The target is the copper resistance protein NlpE from Bacteroidota.

Target sequence: MKKVFTLGFAIFLTSLTISSFSQSACVEYHVTKCKNPDSKGYSVAEASRSALLLKGQTSEFRFTIYQGKDYRITICGEDALGPYLQYQIVDWETNEVLYDNKDYNYTKEFEFTVLMSKTVRIVVTIPSDSEDPASKSISLRPKSTSMGCIGVLIEEMITPKKGF

Starting minibinder sequence: DRFLGPYLRIKLYIPRPKRARRTRRYLRRLLRRAEREAREINRRSGARFRVRVSFRDRGKRYLADVLGENGPTKRDARELVARIVAILRA

Computed backbone of the complex, before any changes:
Amino acid sequence: MKKVFTLGFAIFLTSLTISSFSQSACVEYHVTKCKNPDSKGYSVAEASRSALLLKGQTSEFRFTIYQGKDYRITICGEDALGPYLQYQIVDWETNEVLYDNKDYNYTKEFEFTVLMSKTVRIVVTIPSDSEDPASKSISLRPKSTSMGCIGVLIEEMITPKKGF
Amino acid sequence: DRFLGPYLRIKLYIPRPKRARRTRRYLRRLLRRAEREAREINRRSGARFRVRVSFRDRGKRYLADVLGENGPTKRDARELVARIVAILRA
């Protein structure tokens, strides 16, 4: 008895490799545009990112936070992207959303103390025109600047003994 | 439902309504209202929220600086922020 096996070579390489932010088009945008004049002992962490993104685009990158440090994370972007830039801090292991600036009136910066080291994803979302809270059906000449540089500035310091 | 640690700081930049006065007296009134909301949440939760309010951008905007200590929850922080935004937009 001959068994004919059809060679079914199916490699499903589902790479959910979410592109990190590209630096080629927006080099050092986070340093030039996101910095708070009041450094308060913070230094810029290497995990900081800049990228060229479109309205409606979501992008993410991995970042490790360390016990014994304070972090300040600031999002900024070119005016063409609008004022409602969103970022989330998401637990890498559990997918729990630890912080979402949308819940805090789309504020641009957030400072926190780390109790326990962990790996997170920083998930950046630029609303599309239909999702933009400021968007109206009466628009000017939209879409001529539907992309722009965005920065996520991550600053770190050793946790000070007293907070204020 | 805790944040990433026992300490957080959130800065809110809110456009000042045209009808709102740009005086220090009026700003202190807004601050007292915001501080009352923080105290109410602190009483029920054991967290230690503090709020400061100042003018920014030549009075075009408020800065509300929200500090949370002693293990604030995400729910309480969201609630306090919502109350402060409502006070400053009134």
């Amino acid at each position: 008895m001959k068994k004919v096996f059809t060679l079914g070579f199916a490699i499903f390489l589902t790479s959910l490799t979410i592109s990190s932010f590209s630096q080629s088009a927006c080099v050092e945008y986070h340093v030039t545009k996101c910095k708070n004049p009041d450094s308060k002992g913070y230094s810029v962490a290497e995990a900081s990112r800049s990228a060229l993104l479109l309205k409606g685009q979501t992008s993410e990158f991995r970042f490790t936070i360390y016990q014994g440090k304070d972090y300040r994370i600031t999002i900024c972007g070119e005016d063409a992207l609008g004022p409602y830039l969103q970022y989330q801090i998401v637990d890498w292991e559990t997918n729990e959303v630890l912080y979402d600036n949308k819940d805090y009136n789309y504020t641009k910066e957030f400072e926190f103390t780390v109790l326990m080291s962990k790996t997170v994803r920083i998930v950046v979302t630029i609303p599309s025109d239909s999702e933009d809270p400021a968007s109206k059906s009466i628009s000017l000449r939209p879409k001529s600047t539907s992309m722009g540089c965005i920065g996520v500035l991550i600053e770190e310091m050793i946790t000070p003994k007293k907070g204020f | 439902d805790r944040f990433l640690g026992p300490y957080l700081r959130i800065k809110l930049y809110i456009p000042r309504p045209k009808r709102a006065r740009r005086t220090r007296r009026y700003l202190r009134r807004l601050l007292r209202r915001a501080e009352r909301e923080a105290r109410e949440i602190n009483r029920r939760s054991g967290a230690r929220f503090r709020v400061r309010v100042s003018f920014r951008d030549r009075g075009k905007r408020y800065l509300a600086d929200v500090l949370g200590e002693n293990g604030p929850t995400k729910r309480d922080a969201r609630e306090l922020v919502a109350r402060i935004v409502a006070i400053l937009r009134a």

All structures and binding changes described here are computed predictions, and none has been checked by measurement.

The first mutant carries two swaps, F3L and R78K. The binder's loop residue F3 rests against target Y104 and F110, while R78, in helix 2, touches target Y104 and forms a salt bridge with D103. Under these swaps, predicted binding is improved, and the mutant becomes the baseline. K78 keeps the contacts of the arginine, whereas L3 only grazes target L98 and Y104. An aromatic ring at position 3 thus seems dispensable, but the contacts do not explain the gain, and neither swap can claim it alone.

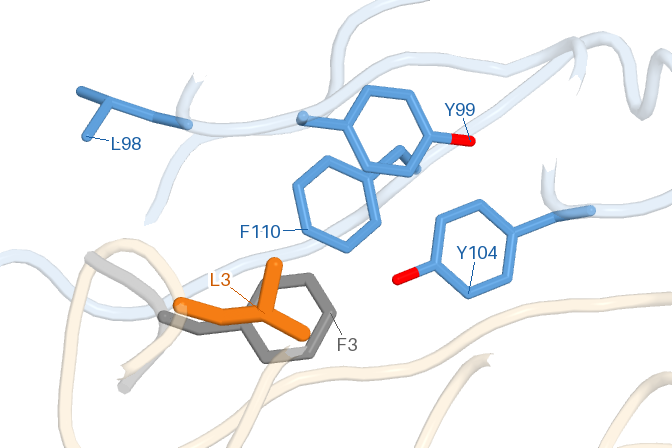
F3L is shown near target L98, Y104 and F110, with the old side chain gray, the new one orange and the target's residues blue. Each close-up shows one of several predicted models, with close polar atoms joined by dashes; the discussion ignores those that don't recur across predictions.

L8M, I10Y and L12Y all fall in binder strand 1, where L8 lies against target F110, I10 meets Y104 and F110, and L12 brushes Y104 and T107. Under these swaps, computed affinity moves sharply downward. No reliable bound arrangement emerges. The tyrosines may be too bulky to fit against the target's aromatic rings, although the three effects cannot be separated.

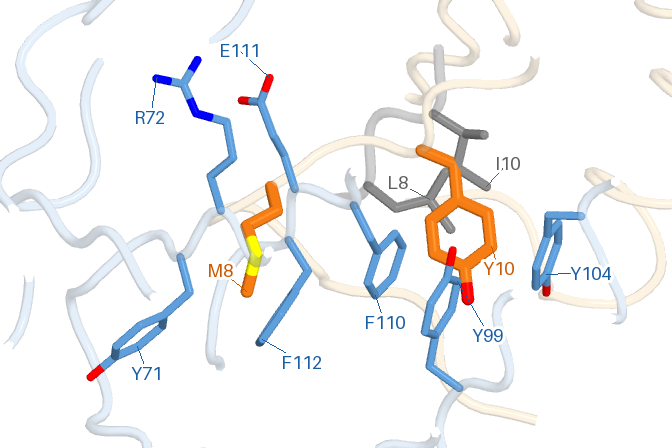
I10Y and L8M are laid onto the earlier pose beside target Y99, Y104, F110 and F112.

K74R changes a helix 2 lysine that forms a salt bridge with target E96 and a hydrogen bond to the backbone of V97. The mutant is predicted to underperform the baseline by a wide margin. R74 keeps the hydrogen bond but pairs with target D103 instead of E96. The change of partner may be the cost here: keeping a charge does not guarantee keeping its interaction.

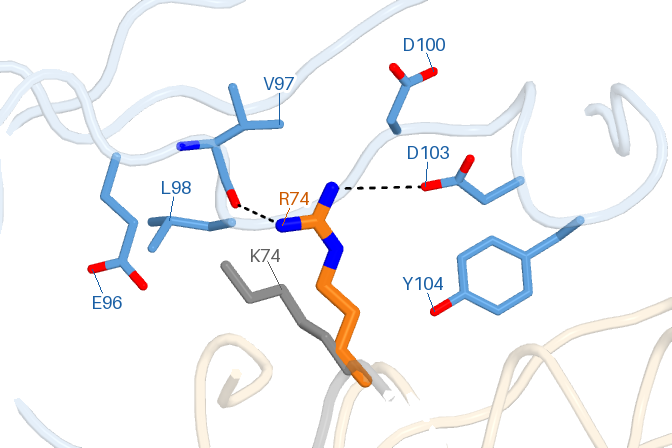
K74R appears with target E96, V97 and D103.

The next mutant combines L8I and E69L. Binder L8 contacts target F110, and E69, in strand 3, skims target K162 and G163. The expected effect is that binding gets much weaker. The binder finds no dependable placement. Isoleucine branches closer to the backbone than leucine and may fit poorly against F110, but the lost charge at position 69 could also matter.

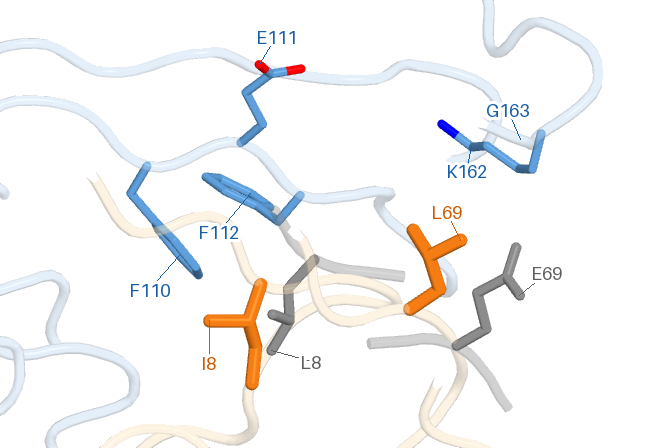
L8I and E69L are overlaid on the earlier pose with target F110, F112, K162 and G163.

D1N and K11R come together. Binder D1 hardly reaches target E96, while K11 hydrogen-bonds to target T107 through a backbone group and forms a salt bridge with E109. Modelled binding is impaired under this pair. Both new residues retain the old contacts, and binder R9 even gains a salt bridge with target E111, so the contacts leave the decline unexplained.

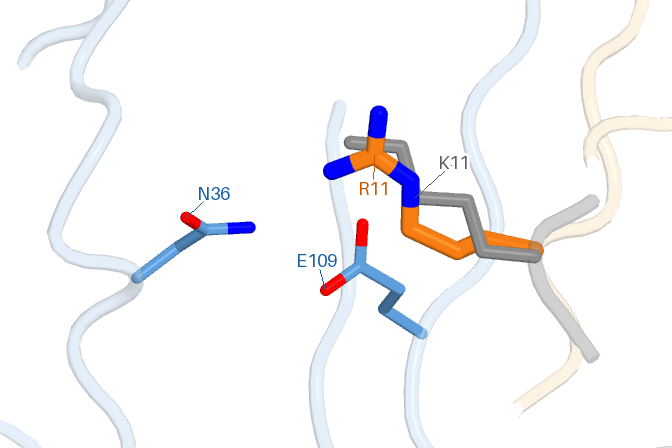
K11R is drawn with target N36 and E109.

V51A shortens a side chain in binder strand 2 that has no lasting contact with the target. Predicted affinity moves far downward. A51 makes no lasting contact either, so any cause is probably indirect, perhaps a change in the binder's own packing in this sequence context.

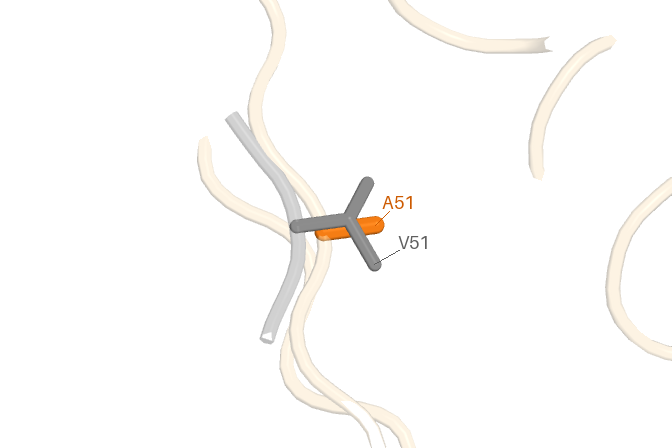
V51A is shown with no target residue near enough to draw.

K18E reverses the charge of a binder loop residue with no stable target contact, and K78R restores arginine where lysine touches target Y104 and pairs with D103. This mutant underperforms the baseline in predicted binding. R78 still touches both residues but lacks the salt bridge. That loss may contribute, yet arginine formed the bridge in the starting design, and K18E may share the responsibility.

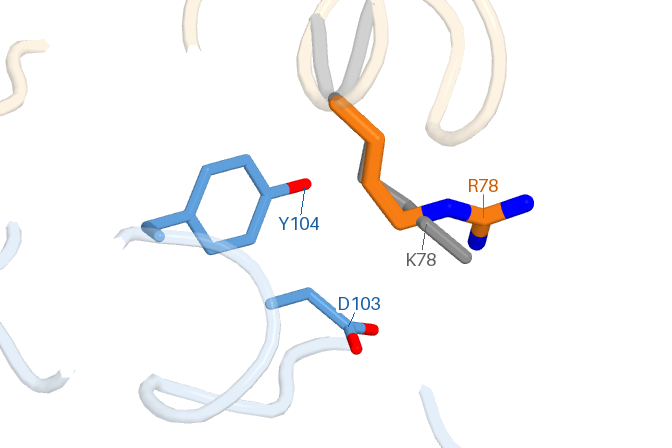
K78R sits beside target D103 and Y104.

L8A trims the strand 1 leucine that lies against target F110. The predicted effect is that binding gets stronger, and L8A joins F3L and R78K in the baseline. A8 still contacts F110. A methyl group appears sufficient here and may let the strand settle more comfortably, which would fit the poor showing of the mutants containing methionine or isoleucine at this position.

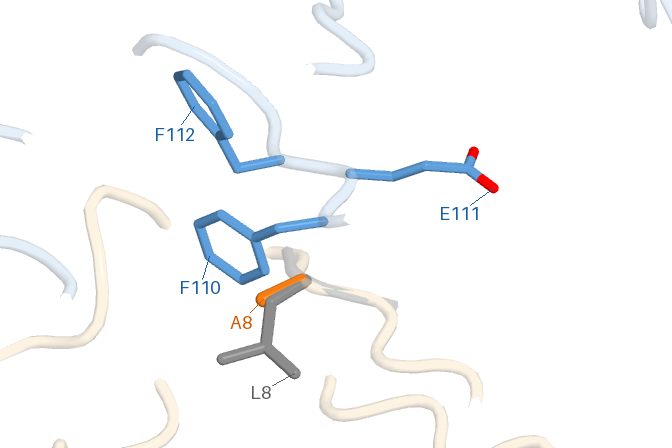
L8A is shown with target F110, E111 and F112.

L12G removes another strand 1 side chain, one that lightly touches target Y104, N105 and T107. Predicted binding is severely impaired. No convincing complex forms. Glycine offers no side chain for packing and makes a strand more flexible, so the leucine may support the binding edge more than its light contacts suggest.

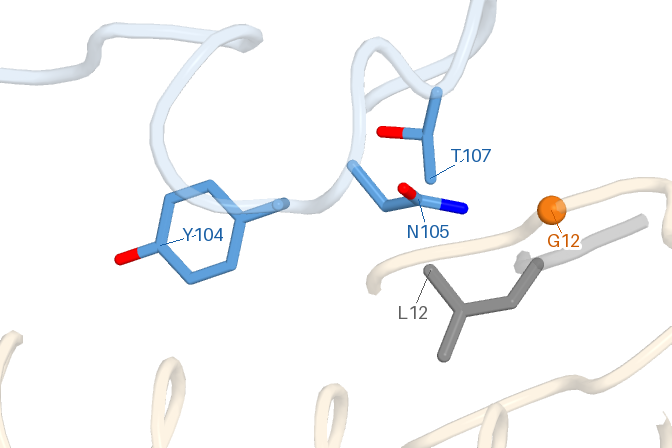
L12G appears next to target Y104, N105 and T107.

Another mutant combines Y26H, V51A and K74R. Binder Y26, in helix 1, and V51 have no persistent target contacts, while K74 pairs with target E96 and hydrogen-bonds to the V97 backbone. Computed affinity moves upward, and all three swaps enter the baseline. This time R74 keeps the E96 salt bridge and also lies against target L98. Elsewhere, binder L12 settles onto target Y104 and T107, binder I14 meets target N105, and binder K11 is no longer near the like charge of target K40.

V51A and K74R were each strongly unfavorable alone, before L8A was adopted. Their effects therefore seem to depend on context, whether that means each other, H26 or A8, and no single swap can take the credit.

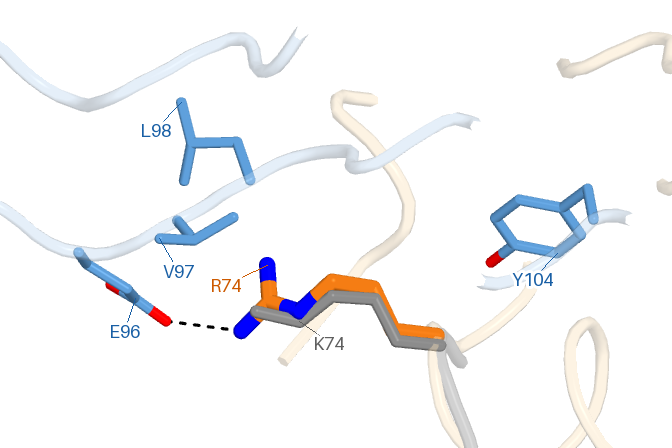
K74R is drawn among target E96, V97, L98 and Y104.

L12M and R48I follow. Binder L12 now rests on target Y104 and T107, and R48, in strand 2, just brushes target F164. The mutant is expected to bind far less well than the baseline. M12 keeps T107 but loses Y104, and I48 has no sustained target contact. Branched leucine may fill this spot better than flexible methionine, though R48I could contribute too.

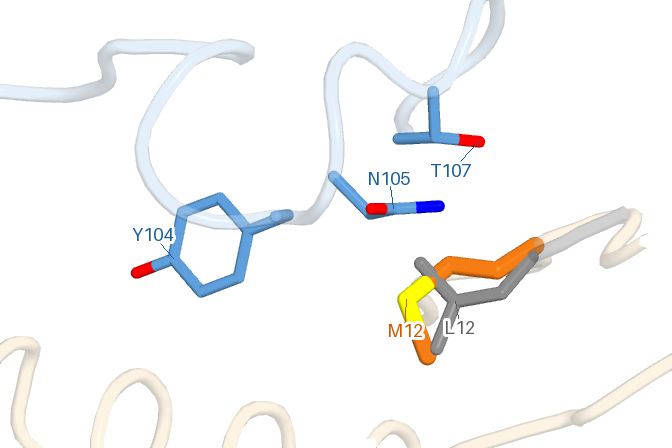
L12M is shown against target Y104, N105 and T107.

R2I, P6L and V81L alter the binder's opening loop and helix 2. R2 grazes target L115, P6 sits on T113 and L115, and V81 contacts Y104. The modelled effect is that binding gets much weaker. The binder shifts: I2 meets target E96, L6 touches target L98 and K118 and forms a backbone hydrogen bond with L115, and L81 stays on Y104. Binder Y7 and A8 find new hydrophobic partners, but L3 loses target F110, and L4 loses both L98 and F110. Proline's rigidity may have kept the loop and strand aligned, although P6L is not tested alone.

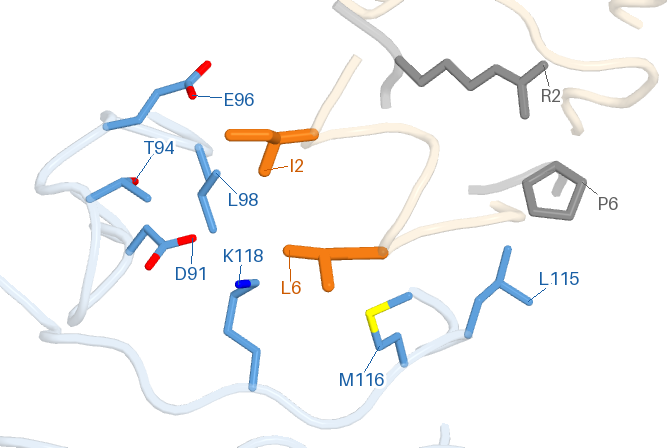
P6L and R2I are shown near target E96, L98, L115 and K118, with the old binder laid onto the new pose.

L12K is paired with E69D. Binder L12 lies against target Y104 and T107, whereas E69 has no regular target contact in this baseline. Predicted binding is greatly impaired. The complex has no trustworthy arrangement. Placing a charge at a hydrophobic packing site seems the likelier cause, since E69D keeps its charge and every mutant replacing L12 so far has fared badly.

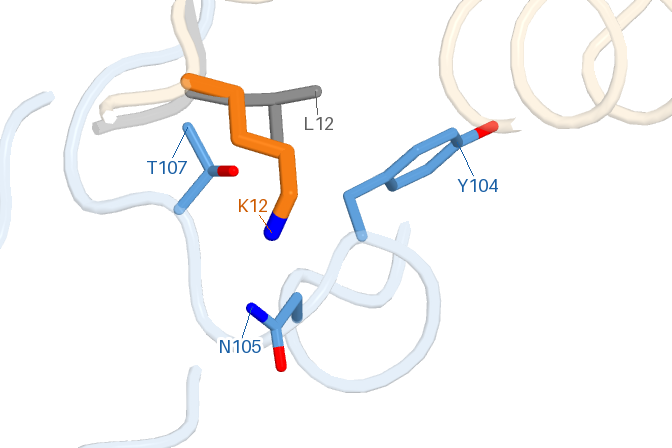
L12K is drawn with target Y104, N105 and T107.

R2F and K78F exchange two positive side chains for aromatic rings. Binder R2 skims target L115, and K78 contacts target Y104 while pairing with D103. Expected affinity moves steeply downward. The binder adopts a different pose, with F2 on target L98 and F78 among target Y99, Y104 and F110. Phenylalanine cannot preserve the D103 salt bridge, and the new rings may draw the binder into a less favorable arrangement.

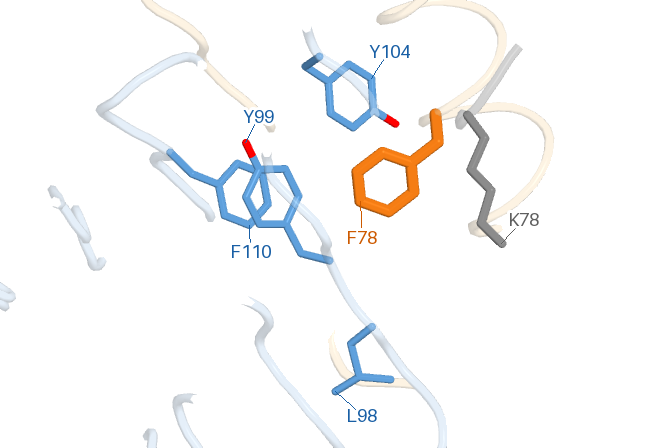
K78F appears with target L98, Y99, Y104 and F110, with the old binder superimposed on the new pose.

R9D, I14R and K78R make up the next mutant. Binder R9 lies against target E111 and pairs with its backbone, close to the positive target K40. Binder I14 touches target N105, and K78 bridges to target D103. The mutant falls far short of the baseline in predicted binding. It has no credible docked position. Aspartate might seem a good match for K40, but it would also sit near the acidic target E109 and E111. Repulsion there is plausible, as is disturbance from the other two swaps.

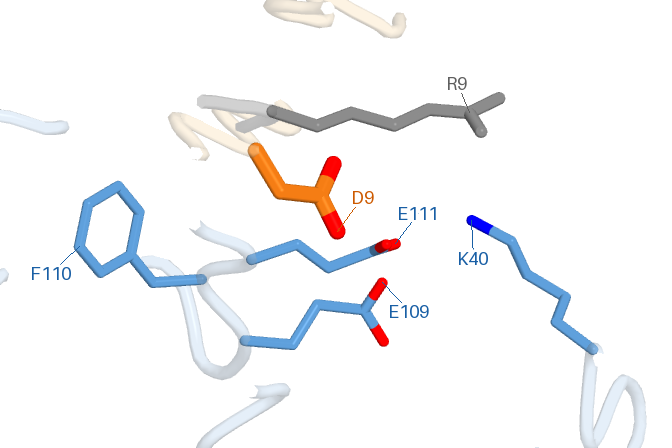
R9D is laid onto the earlier pose near target K40, E109 and E111.

Y7L replaces a strand 1 tyrosine that hydrogen-bonds backbone to backbone with target T113 and leans on target K162. The computed effect is that binding gets much weaker. In a different pose, L7 contacts target F110 and F112, and the T113 bond is gone. Leucine may prefer that hydrophobic patch and pull the strand out of alignment, which would explain how a side-chain swap can undo a backbone bond.

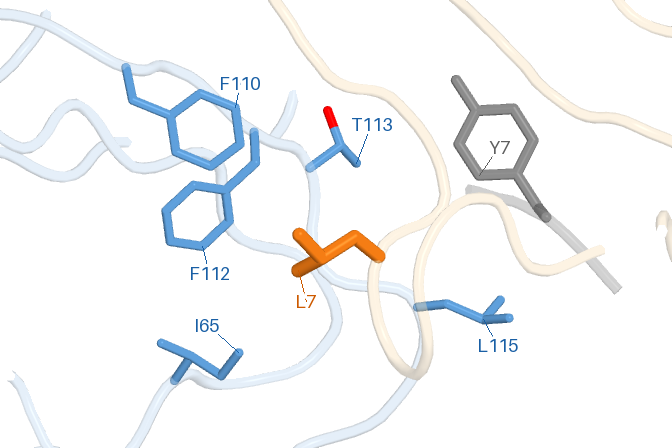
Y7L is shown with target F110, F112 and T113, with the old binder placed onto the new pose.

The best design carries F3L, L8A, Y26H, V51A, K74R and R78K. It is predicted to bind far better than the starting design, and its interface is modelled with confidence.

Final sequence: DRLLGPYARIKLYIPRPKRARRTRRHLRRLLRRAEREAREINRRSGARFRARVSFRDRGKRYLADVLGENGPTRRDAKELVARIVAILRA

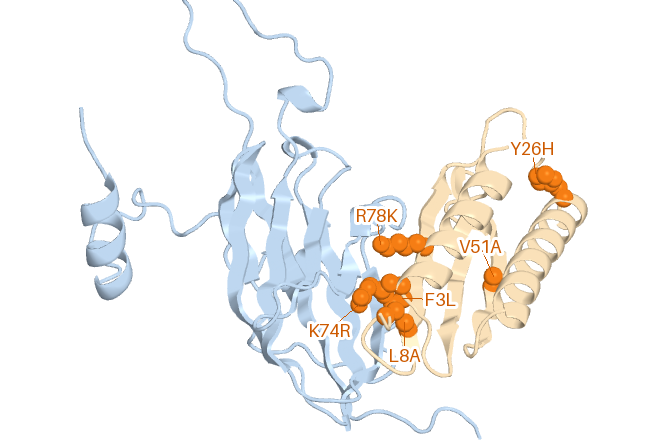
The whole final complex is shown with the target pale blue, the binder pale orange and the side chains that differ from the start as orange spheres.

The predictions favor a binder whose first strand pairs with the target's strand, with Y7 and R9 making backbone bonds to target T113 and E111, and K11 supplying a positive partner for target E109. Hydrophobic side chains of the appropriate size cover target Y104 and F110: a small alanine at binder position 8, isoleucine at 10 and leucine at 12, supported by A77 and V81. In the binder's opening loop, L3, L4 and P6 extend this cover across target L98, F110, F112 and L115. Helix 2 does best with positive residues at 74 and 78 that reach target E96 and D103, with arginine at 74 favored only alongside other swaps.

The predictions argue against replacing binder L12 or Y7. Less certainly, because those swaps came in combinations, they also discourage losing P6, crowding positions 8 and 10, or placing an acid at 9 or an aromatic ring at 78. They favor preserving the strand pairing and its flanking salt bridges over adding hydrophobic contacts that move the binder.